Designing a minibinder against a Mycoplasma pneumoniae THUMP domain

The target is the THUMP domain of a probable tRNA sulfurtransferase from Mycoplasma pneumoniae.

Target sequence: SLLKNLFTRLPGLSVCLFALQIPHDEAQLLALLQQVVQSHPSFKIEVRRRDKLFACNSSAFKKYLALQLWEKYQLKGKLVDPAITVHVEVTKEHFLIISES

Starting binder sequence: QDVVEIFFNYLKKNGVGYIYLEFRNGATLYIEIRREGDNFRIRYVLERGSERREFEVTVPLSELFSALRRIRDRFLEFAQ

In silico complex, binder last:
């Protein structure tokens, strides 16, 4: 798209990240994750929790999200050599979906 | 539909979004875009070594692409 080319075809560029901030609403998170991964034959979700006040179980949450994407949208999770990896950060107030271009 | 289109479609509706660029020479651009009513508030930071410049601009949706293009062009000039 024109917007993608605006930031991704720059000589000397080493990193280009896009991130979306979402309220703590699992349904919104899943819907956006589905939109991001649906055009790829397989996916992996990586989760990082930034709420250090409580023990975080990122492994459980990423498995939950992958299971929901499989059950709800028939999207295939793959731990090794997935077609796309999507990063999710969990903060106290928001989810962040982060994609490298 | 690619990830960048999904990013901007969400942002246009009700979102907050971020763009981060880094050049091999170490120059960086951070952009925060926040929908506020019918407008977008864009805060951006240019950094290279010890030099840091921060700006803010507010534009309507119809000007969002052109505003981002101007920010990119400013960053390209700064990074040289």
């Amino acid at each position: 798209s024109l917007l993608k080319n605006l930031f991704t075809r720059l000589p000397g560029l080493s990193v280009c990240l896009f991130a979306l901030q979402i309220p703590h609403d699992e349904a919104q998170l899943l819907a956006l994750l589905q939109q991001v991964v649906q055009s790829h034959p397989s996916f992996k979700i990586e989760v990082r929790r930034r709420d250090k006040l409580f023990a975080c179980n990122s492994s459980a949450f990423k498995k939950y999200l992958a299971l929901q994407l499989w059950e709800k949208y028939q999207l295939k999770g793959k731990l090794v050599d997935p077609a796309i990896t999507v990063h999710v950060e969990v903060t106290k107030e928001h989810f962040l979906i982060i994609s490298e271009s | 539909q690619d990830v960048v289109e999904i990013f901007f479609n969400y942002l246009k509706k009700n979102g907050v979004g971020y763009i981060y660029l880094e050049f091999r020479n170490g120059a960086t651009l951070y952009i925060e875009i926040r929908r506020e009513g019918d407008n977008f508030r864009i805060r951006y930071v240019l950094e290279r070594g010890s030099e840091r410049r921060e700006f803010e601009v507010t534009v309507p949706l119809s000007e969002l692409f052109s505003a981002l293009r101007r920010i990119r062009d400013r960053f390209l000039e700064f990074a040289q």

All structures and outcomes here are computational predictions, and none has been tested experimentally.

Problem 1. The starting design is the incumbent, the best so far. What does the substitution F8Q do in its first helix?

Solution. The variant ranks about level and is not kept. Glutamine rests against target L3 as phenylalanine did, while binder E5 and F65 lose contact with target S1 and L3, respectively. An aromatic ring seems unnecessary for this contact.

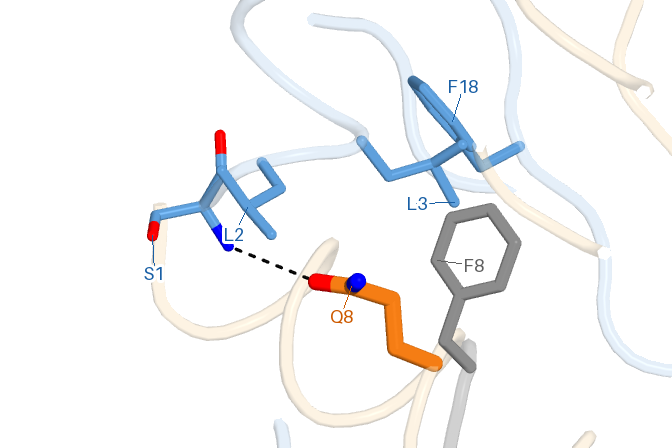
F8Q beside target S1, L2, L3 and F18, with the old side chain gray, the new one orange and target residues blue. The close-ups each come from a single predicted structure, whose polar contacts are dashed; the text goes by what most predictions agree on, which may be fewer bonds.

Problem 2. How does E22Q, in the binder's first strand, fare?

Solution. Predicted binding is essentially unchanged, so the incumbent stays. Both residues hydrogen-bond through their backbone to target S14 and V15 and lie against V15. Backbone pairing does not require a charged side chain, which may explain the indifference.

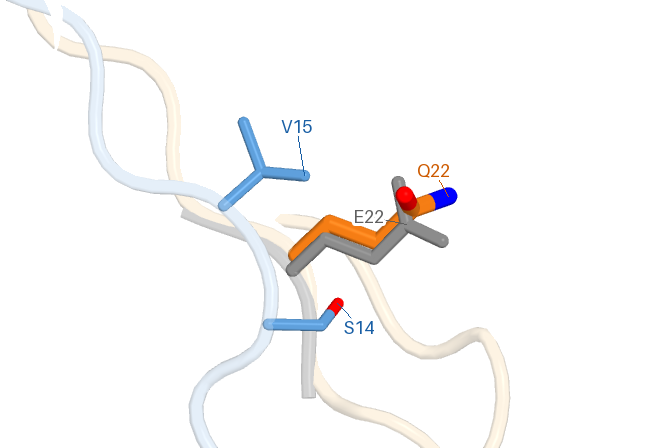
E22Q with target S14 and V15.

Problem 3. What happens with E22D+L68R+R69E, which changes the binder's first strand and second helix?

Solution. The combination is predicted to impair binding and is dropped. Binder D22 preserves the strand pairing, but E69 loses the contact arginine made with target L6. Binder L68 lay against target F7, whereas R68 touches L6 and hydrogen-bonds to the backbone of target L2. Replacing a hydrophobic partner of that ring with a charge is a plausible cost, though no substitution is isolated.

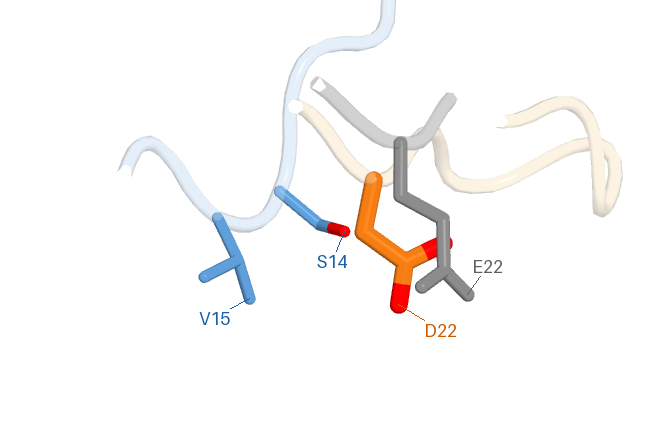
E22D with target S14 and V15.

Problem 4. How does I19A+L76T, in the binder's first strand and second helix, compare?

Solution. It ranks about the same and is set aside. Binder I19 touched target F7 and F18, but alanine reaches only F18. Threonine only grazes target L10, which leucine rested against. Meanwhile binder D2 gains hydrogen bonds to target S1, so either the lost packing matters little or gains elsewhere offset it.

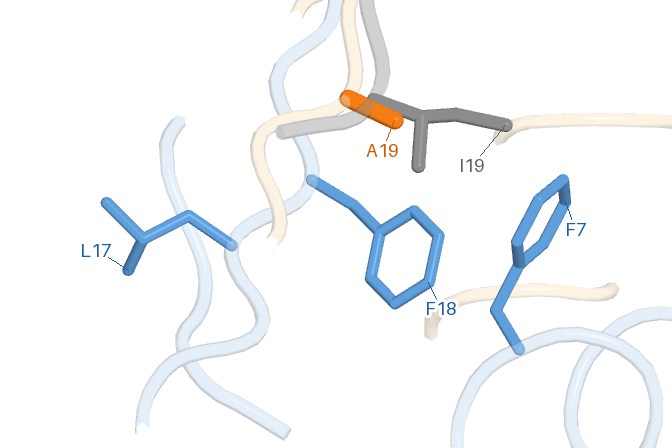
I19A with target F7, L17 and F18.

Problem 5. What does Q1R do at the binder's N-terminus?

Solution. The ranking hardly moves, and the incumbent remains. Glutamine only brushed target S39, while arginine hydrogen-bonds to target Q35, and binder E5 loses contact with target S1. A bond from a chain end, probably mobile and exposed to water, may be worth little.

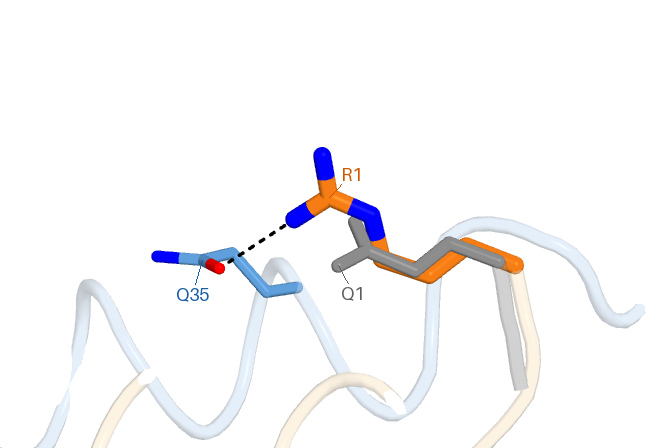
Q1R with target Q35.

Problem 6. What follows from G17A+L21I, both in the binder's first strand?

Solution. This variant ranks lower and is discarded. Glycine skimmed target A19, and alanine makes no lasting contact. Binder L21 sat against target F7, L13 and C16, whereas isoleucine meets F7, V15 and F18. The binder shifts on the target, and its V4 and F7 both lose target F18. Isoleucine branches closer to the backbone and may fit this site poorly, although G17A could also be responsible.

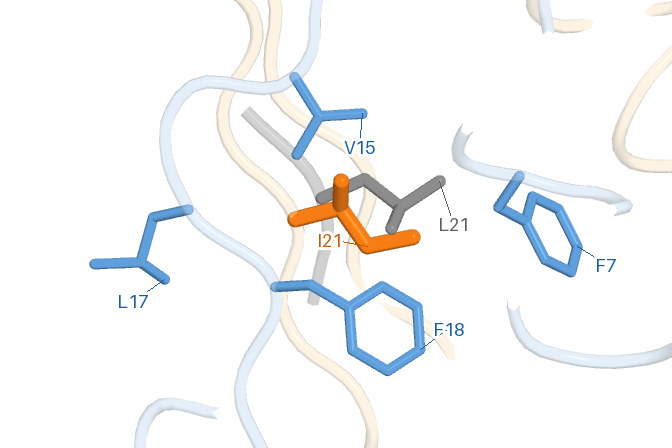
L21I with target F7, V15, L17 and F18, the old binder laid onto the new pose.

Problem 7. How does F23L, in the same binder strand, fare?

Solution. No real change in binding is predicted, and the variant is not adopted. Leucine retains contact with target G12 and L13 but no longer reaches L10. A smaller hydrophobic side chain appears sufficient beside this target loop.

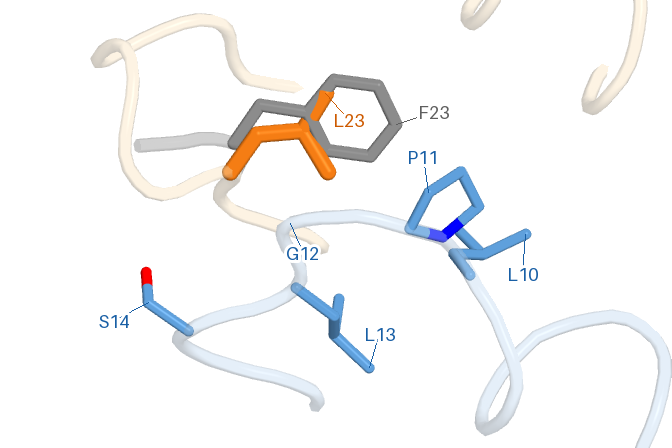
F23L with target L10, P11, G12, L13 and S14.

Problem 8. What is the effect of V4P+E22K, in the binder's first helix and first strand?

Solution. The pair is predicted to improve binding and becomes the incumbent. Proline keeps valine's contacts with target L3, K4 and F18 and adds S101, while binder D2 gains hydrogen bonds to target S1. Lysine makes the same contacts as glutamate. Proline often suits the first turn of a helix and may steady this end of the binder, but the two substitutions are not tested separately.

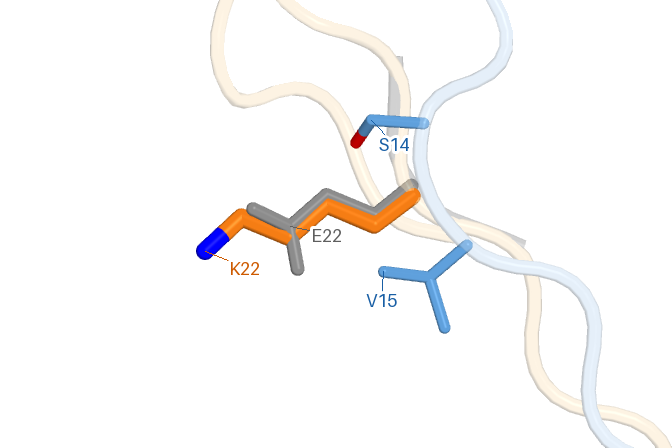
E22K with target S14 and V15.

Problem 9. What does E77R do in the binder's second helix?

Solution. It ranks alongside the incumbent, which stays. Neither side chain makes sustained contact with the target, so the charge reversal probably falls outside the interface.

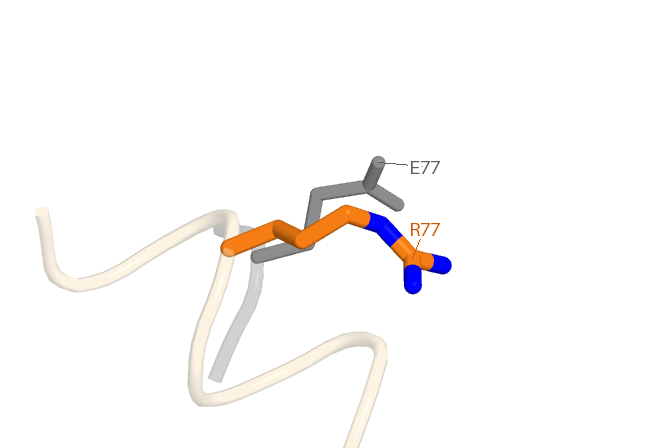
E77R, with no target residue close enough to be drawn.

Problem 10. How does P4V+Y10H+K22E compare, restoring two starting residues and further altering the binder's first helix?

Solution. Predicted binding is impaired, so the incumbent stands. Valine loses target S101, binder D2 loses its hydrogen bonds to target S1, and position 22 keeps its contacts. Binder Y10 touched target L20 and L32 and hydrogen-bonded to the Q21 backbone, whereas the smaller histidine retains only L20. Undoing the earlier gain could explain the drop by itself, leaving the cost of Y10H uncertain.

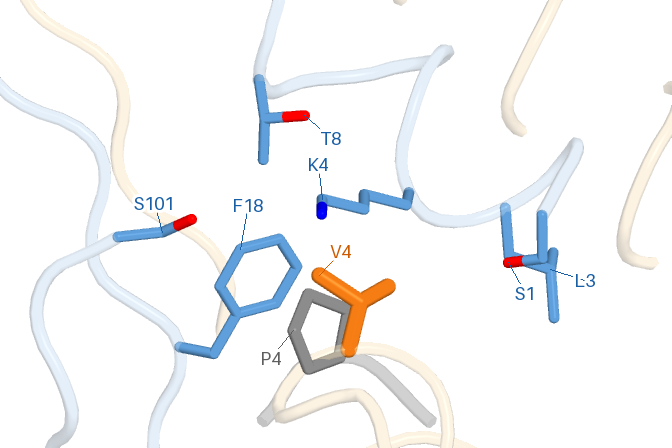
P4V with target S1, L3, K4, T8, F18 and S101.

Problem 11. What happens with G15Y, in the loop before the binder's first strand?

Solution. The variant ranks higher and takes over as incumbent. Glycine had no lasting contact, but tyrosine lies against target I22 and P23 and hydrogen-bonds to Q28. Binder Y10 also switches its hydrogen bond from the backbone of target Q21 to Q35. This substitution stands alone, so it earns the credit, probably because its ring covers unused hydrophobic surface while its hydroxyl can reach a polar partner.

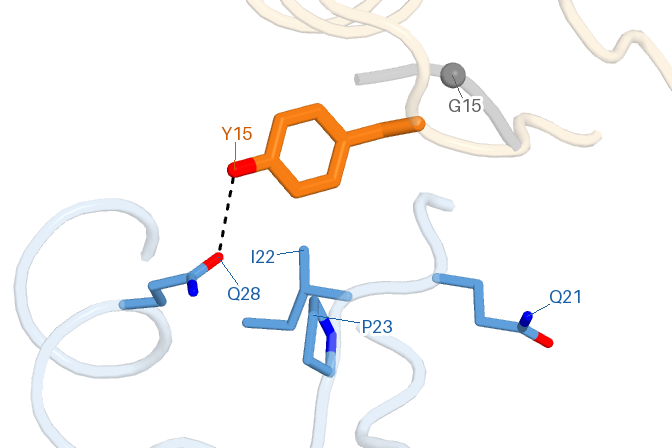
G15Y with target Q21, I22, P23 and Q28.

Problem 12. How does E5D+V16P+F23L fare, spanning the binder's first helix, the following loop and the first strand?

Solution. Predicted binding stays about the same, and none of the substitutions is kept. Aspartate hydrogen-bonds to target S1, which glutamate simply touched. Proline preserves the backbone bond to target Q21 and also nestles against that residue. Leucine again gives up target L10. These small exchanges apparently bring no net benefit.

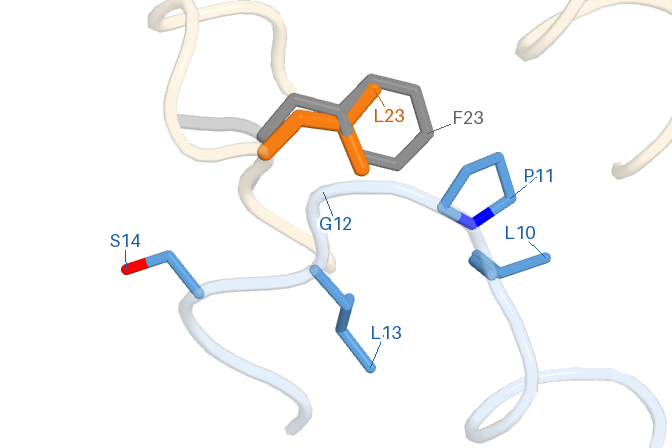
F23L with target L10, P11, G12, L13 and S14.

Problem 13. What about V16P+G17M+F23L, in that binder loop and strand?

Solution. This combination is predicted to improve binding, and all three substitutions enter the incumbent. Binder P16 and L23 behave as in the previous variant. Where glycine only grazed target A19 and L20, methionine reaches L3 and F18, and binder F7 gains target L32. The long, flexible side chain plausibly fills a hydrophobic gap that alanine did not reach. G17M is the likeliest contributor, though it is never tried alone and the previous variant also carried E5D.

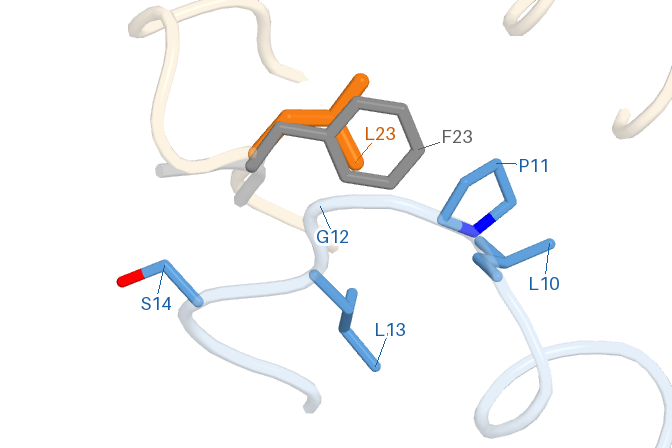
F23L with target L10, P11, G12, L13 and S14.

Problem 14. What does F8N+L68E+R72E do across the binder's two helices?

Solution. It ranks lower and is not carried forward. Asparagine keeps target L3, hydrogen-bonds to its backbone and adds L2. Binder E68 touches target L6 as well as F7. Binder E72 gives up arginine's hold on target L6, keeps L10, and gains F7, backbone bonds to T8 and R9, and a salt bridge with R9. Binder D2 loses target S1. The new polar bonds may not repay the cost of placing carboxylates against hydrophobic surface. Both variants with a charge at 68 rank lower, though each carries other substitutions.

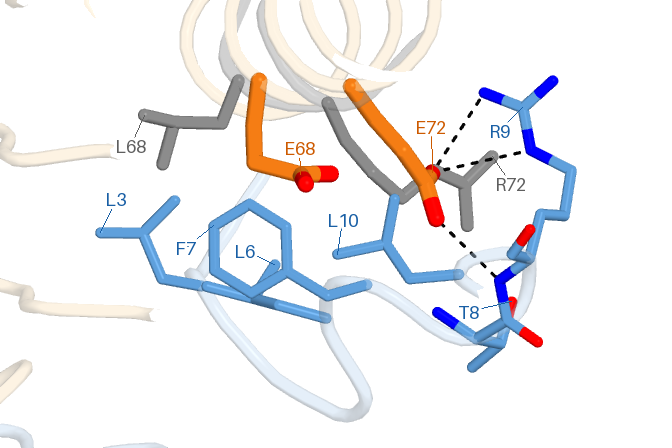
R72E and L68E with target L3, L6, F7, T8, R9 and L10.

Problem 15. How does D2S+K22R+R69E compare, altering the binder's N-terminal loop, first strand and second helix?

Solution. The variant roughly ties with the incumbent, which is retained. Serine keeps a hydrogen bond to target S1 but loses aspartate's other contacts with S1 and K4. Binder R22 maintains the strand pairing, and E69 this time still touches target L6. That tolerance of R69E strengthens the suspicion that L68R caused the drop in Problem 3.

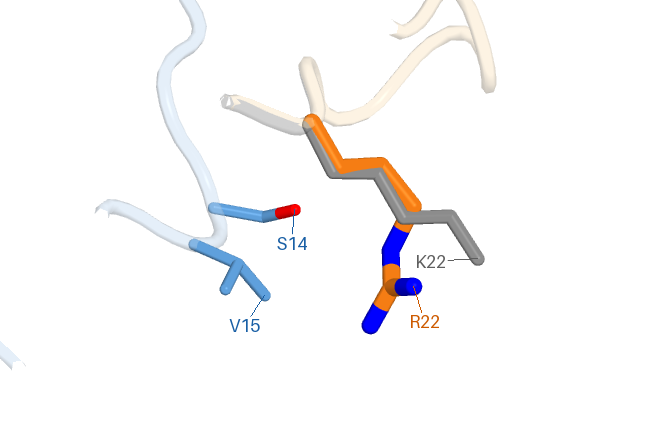
K22R with target S14 and V15.

Problem 16. What does F8Y do in the binder's first helix?

Solution. It makes little difference to predicted binding and is left out. Tyrosine leans on target L3 just as phenylalanine does, and its hydroxyl finds no target partner. As with glutamine, this position seems undemanding.

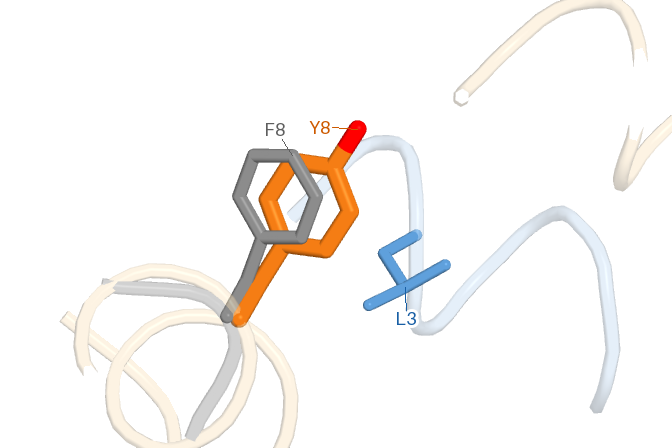
F8Y with target L3.

Problem 17. How does I6E+Y10W, in the same binder helix, fare?

Solution. The ranking is about even, so the incumbent holds. Tryptophan retains tyrosine's contacts with target L20, L32 and Q35, including the hydrogen bond, and adds I22 and A31. Glutamate keeps target Q35 but loses isoleucine's contact with V36, which binder V3 and F7 now touch. A gain from the larger ring may offset a loss at position 6, or both substitutions may be neutral.

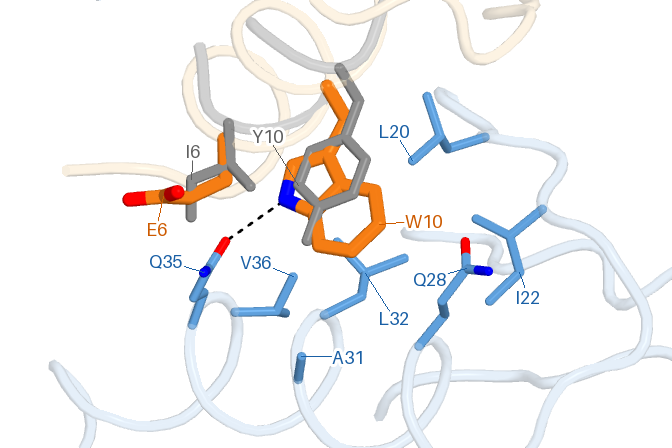
Y10W and I6E with target L20, I22, Q28, A31, L32, Q35 and V36.

Problem 18. What is the effect of L23I in the binder's first strand?

Solution. Binding is predicted to be much the same, and leucine stays. Isoleucine touches target G12 but loses L13, while binder K22 regains a hydrogen bond to target S14. The exact side-chain shape at 23 seems to matter little.

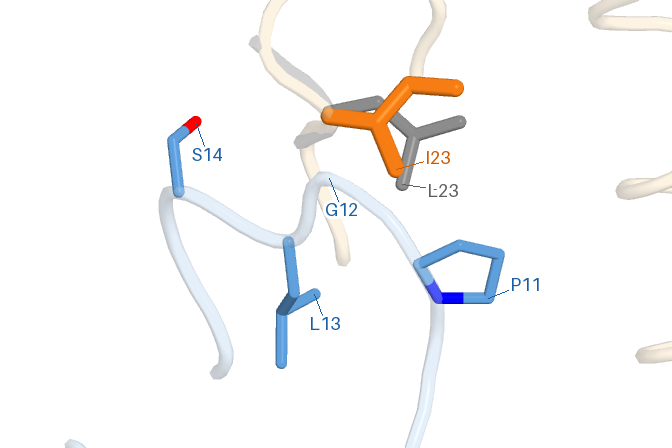
L23I with target P11, G12, L13 and S14.

Problem 19. What happens with L11A+K22L+L23N, in the binder's first helix and first strand?

Solution. This variant ranks level with the incumbent and does not replace it. Alanine, like leucine, only brushes target L20. Binder L22 keeps the backbone pairing and rests against target S14 as well as V15. Asparagine merely skims target P11 through S14, loosening leucine's contacts with G12 and L13, while binder R24 gains a hydrogen bond to target S14. This stretch probably depends more on its backbone than on its side chains.

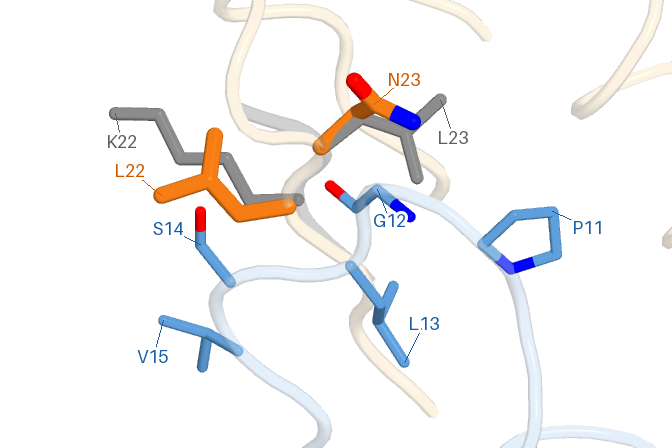
K22L and L23N with target P11, G12, L13, S14 and V15.

The best design is the incumbent from Problem 13, carrying V4P+G15Y+V16P+G17M+E22K+F23L. It ranks far higher than the starting design, and its interface is predicted with confidence.

Final binder sequence: QDVPEIFFNYLKKNYPMYIYLKLRNGATLYIEIRREGDNFRIRYVLERGSERREFEVTVPLSELFSALRRIRDRFLEFAQ

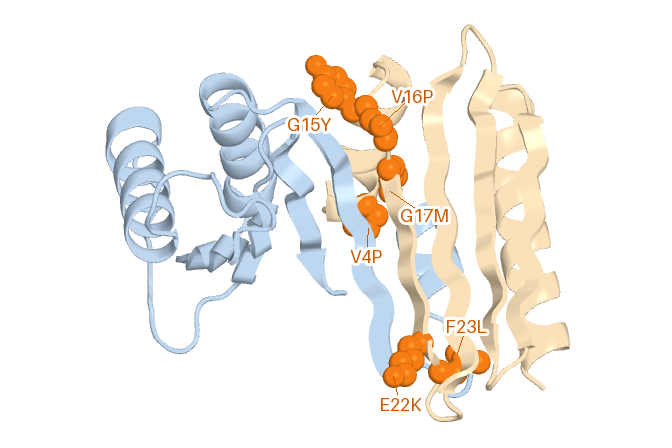
The whole final complex, with the target pale blue, the binder pale orange and side chains that differ from the start as orange spheres.

The predictions favor a binder that pairs a strand with the target's and covers the hydrophobic surface alongside. Binder residues 16, 18, 20, 22 and 24 make backbone hydrogen bonds along target G12 to Q21. Along this strand, the side chains at 22 and 23 can vary widely. Binder F7 and Y18, never substituted, rest on target F18 and L20 and on A19 and L96, respectively.

The clearest preference is for tyrosine at binder position 15, reaching target I22, P23 and Q28. Methionine at 17, against target L3 and F18, and proline at 4 are also favored, though each arrives with other substitutions. A large aromatic residue at 10 suits target L20, L32 and Q35, and leucines at 21 and 68 are the safest modelled partners for target F7.

The predictions argue against charge at binder position 68, and more tentatively against glutamate at 72, isoleucine at 21 and histidine at 10, all seen only in combinations. The substitutions tried singly at 1, 8 and 77 offer no predicted gain, and extra hydrogen bonds or salt bridges do not reliably raise a design's rank.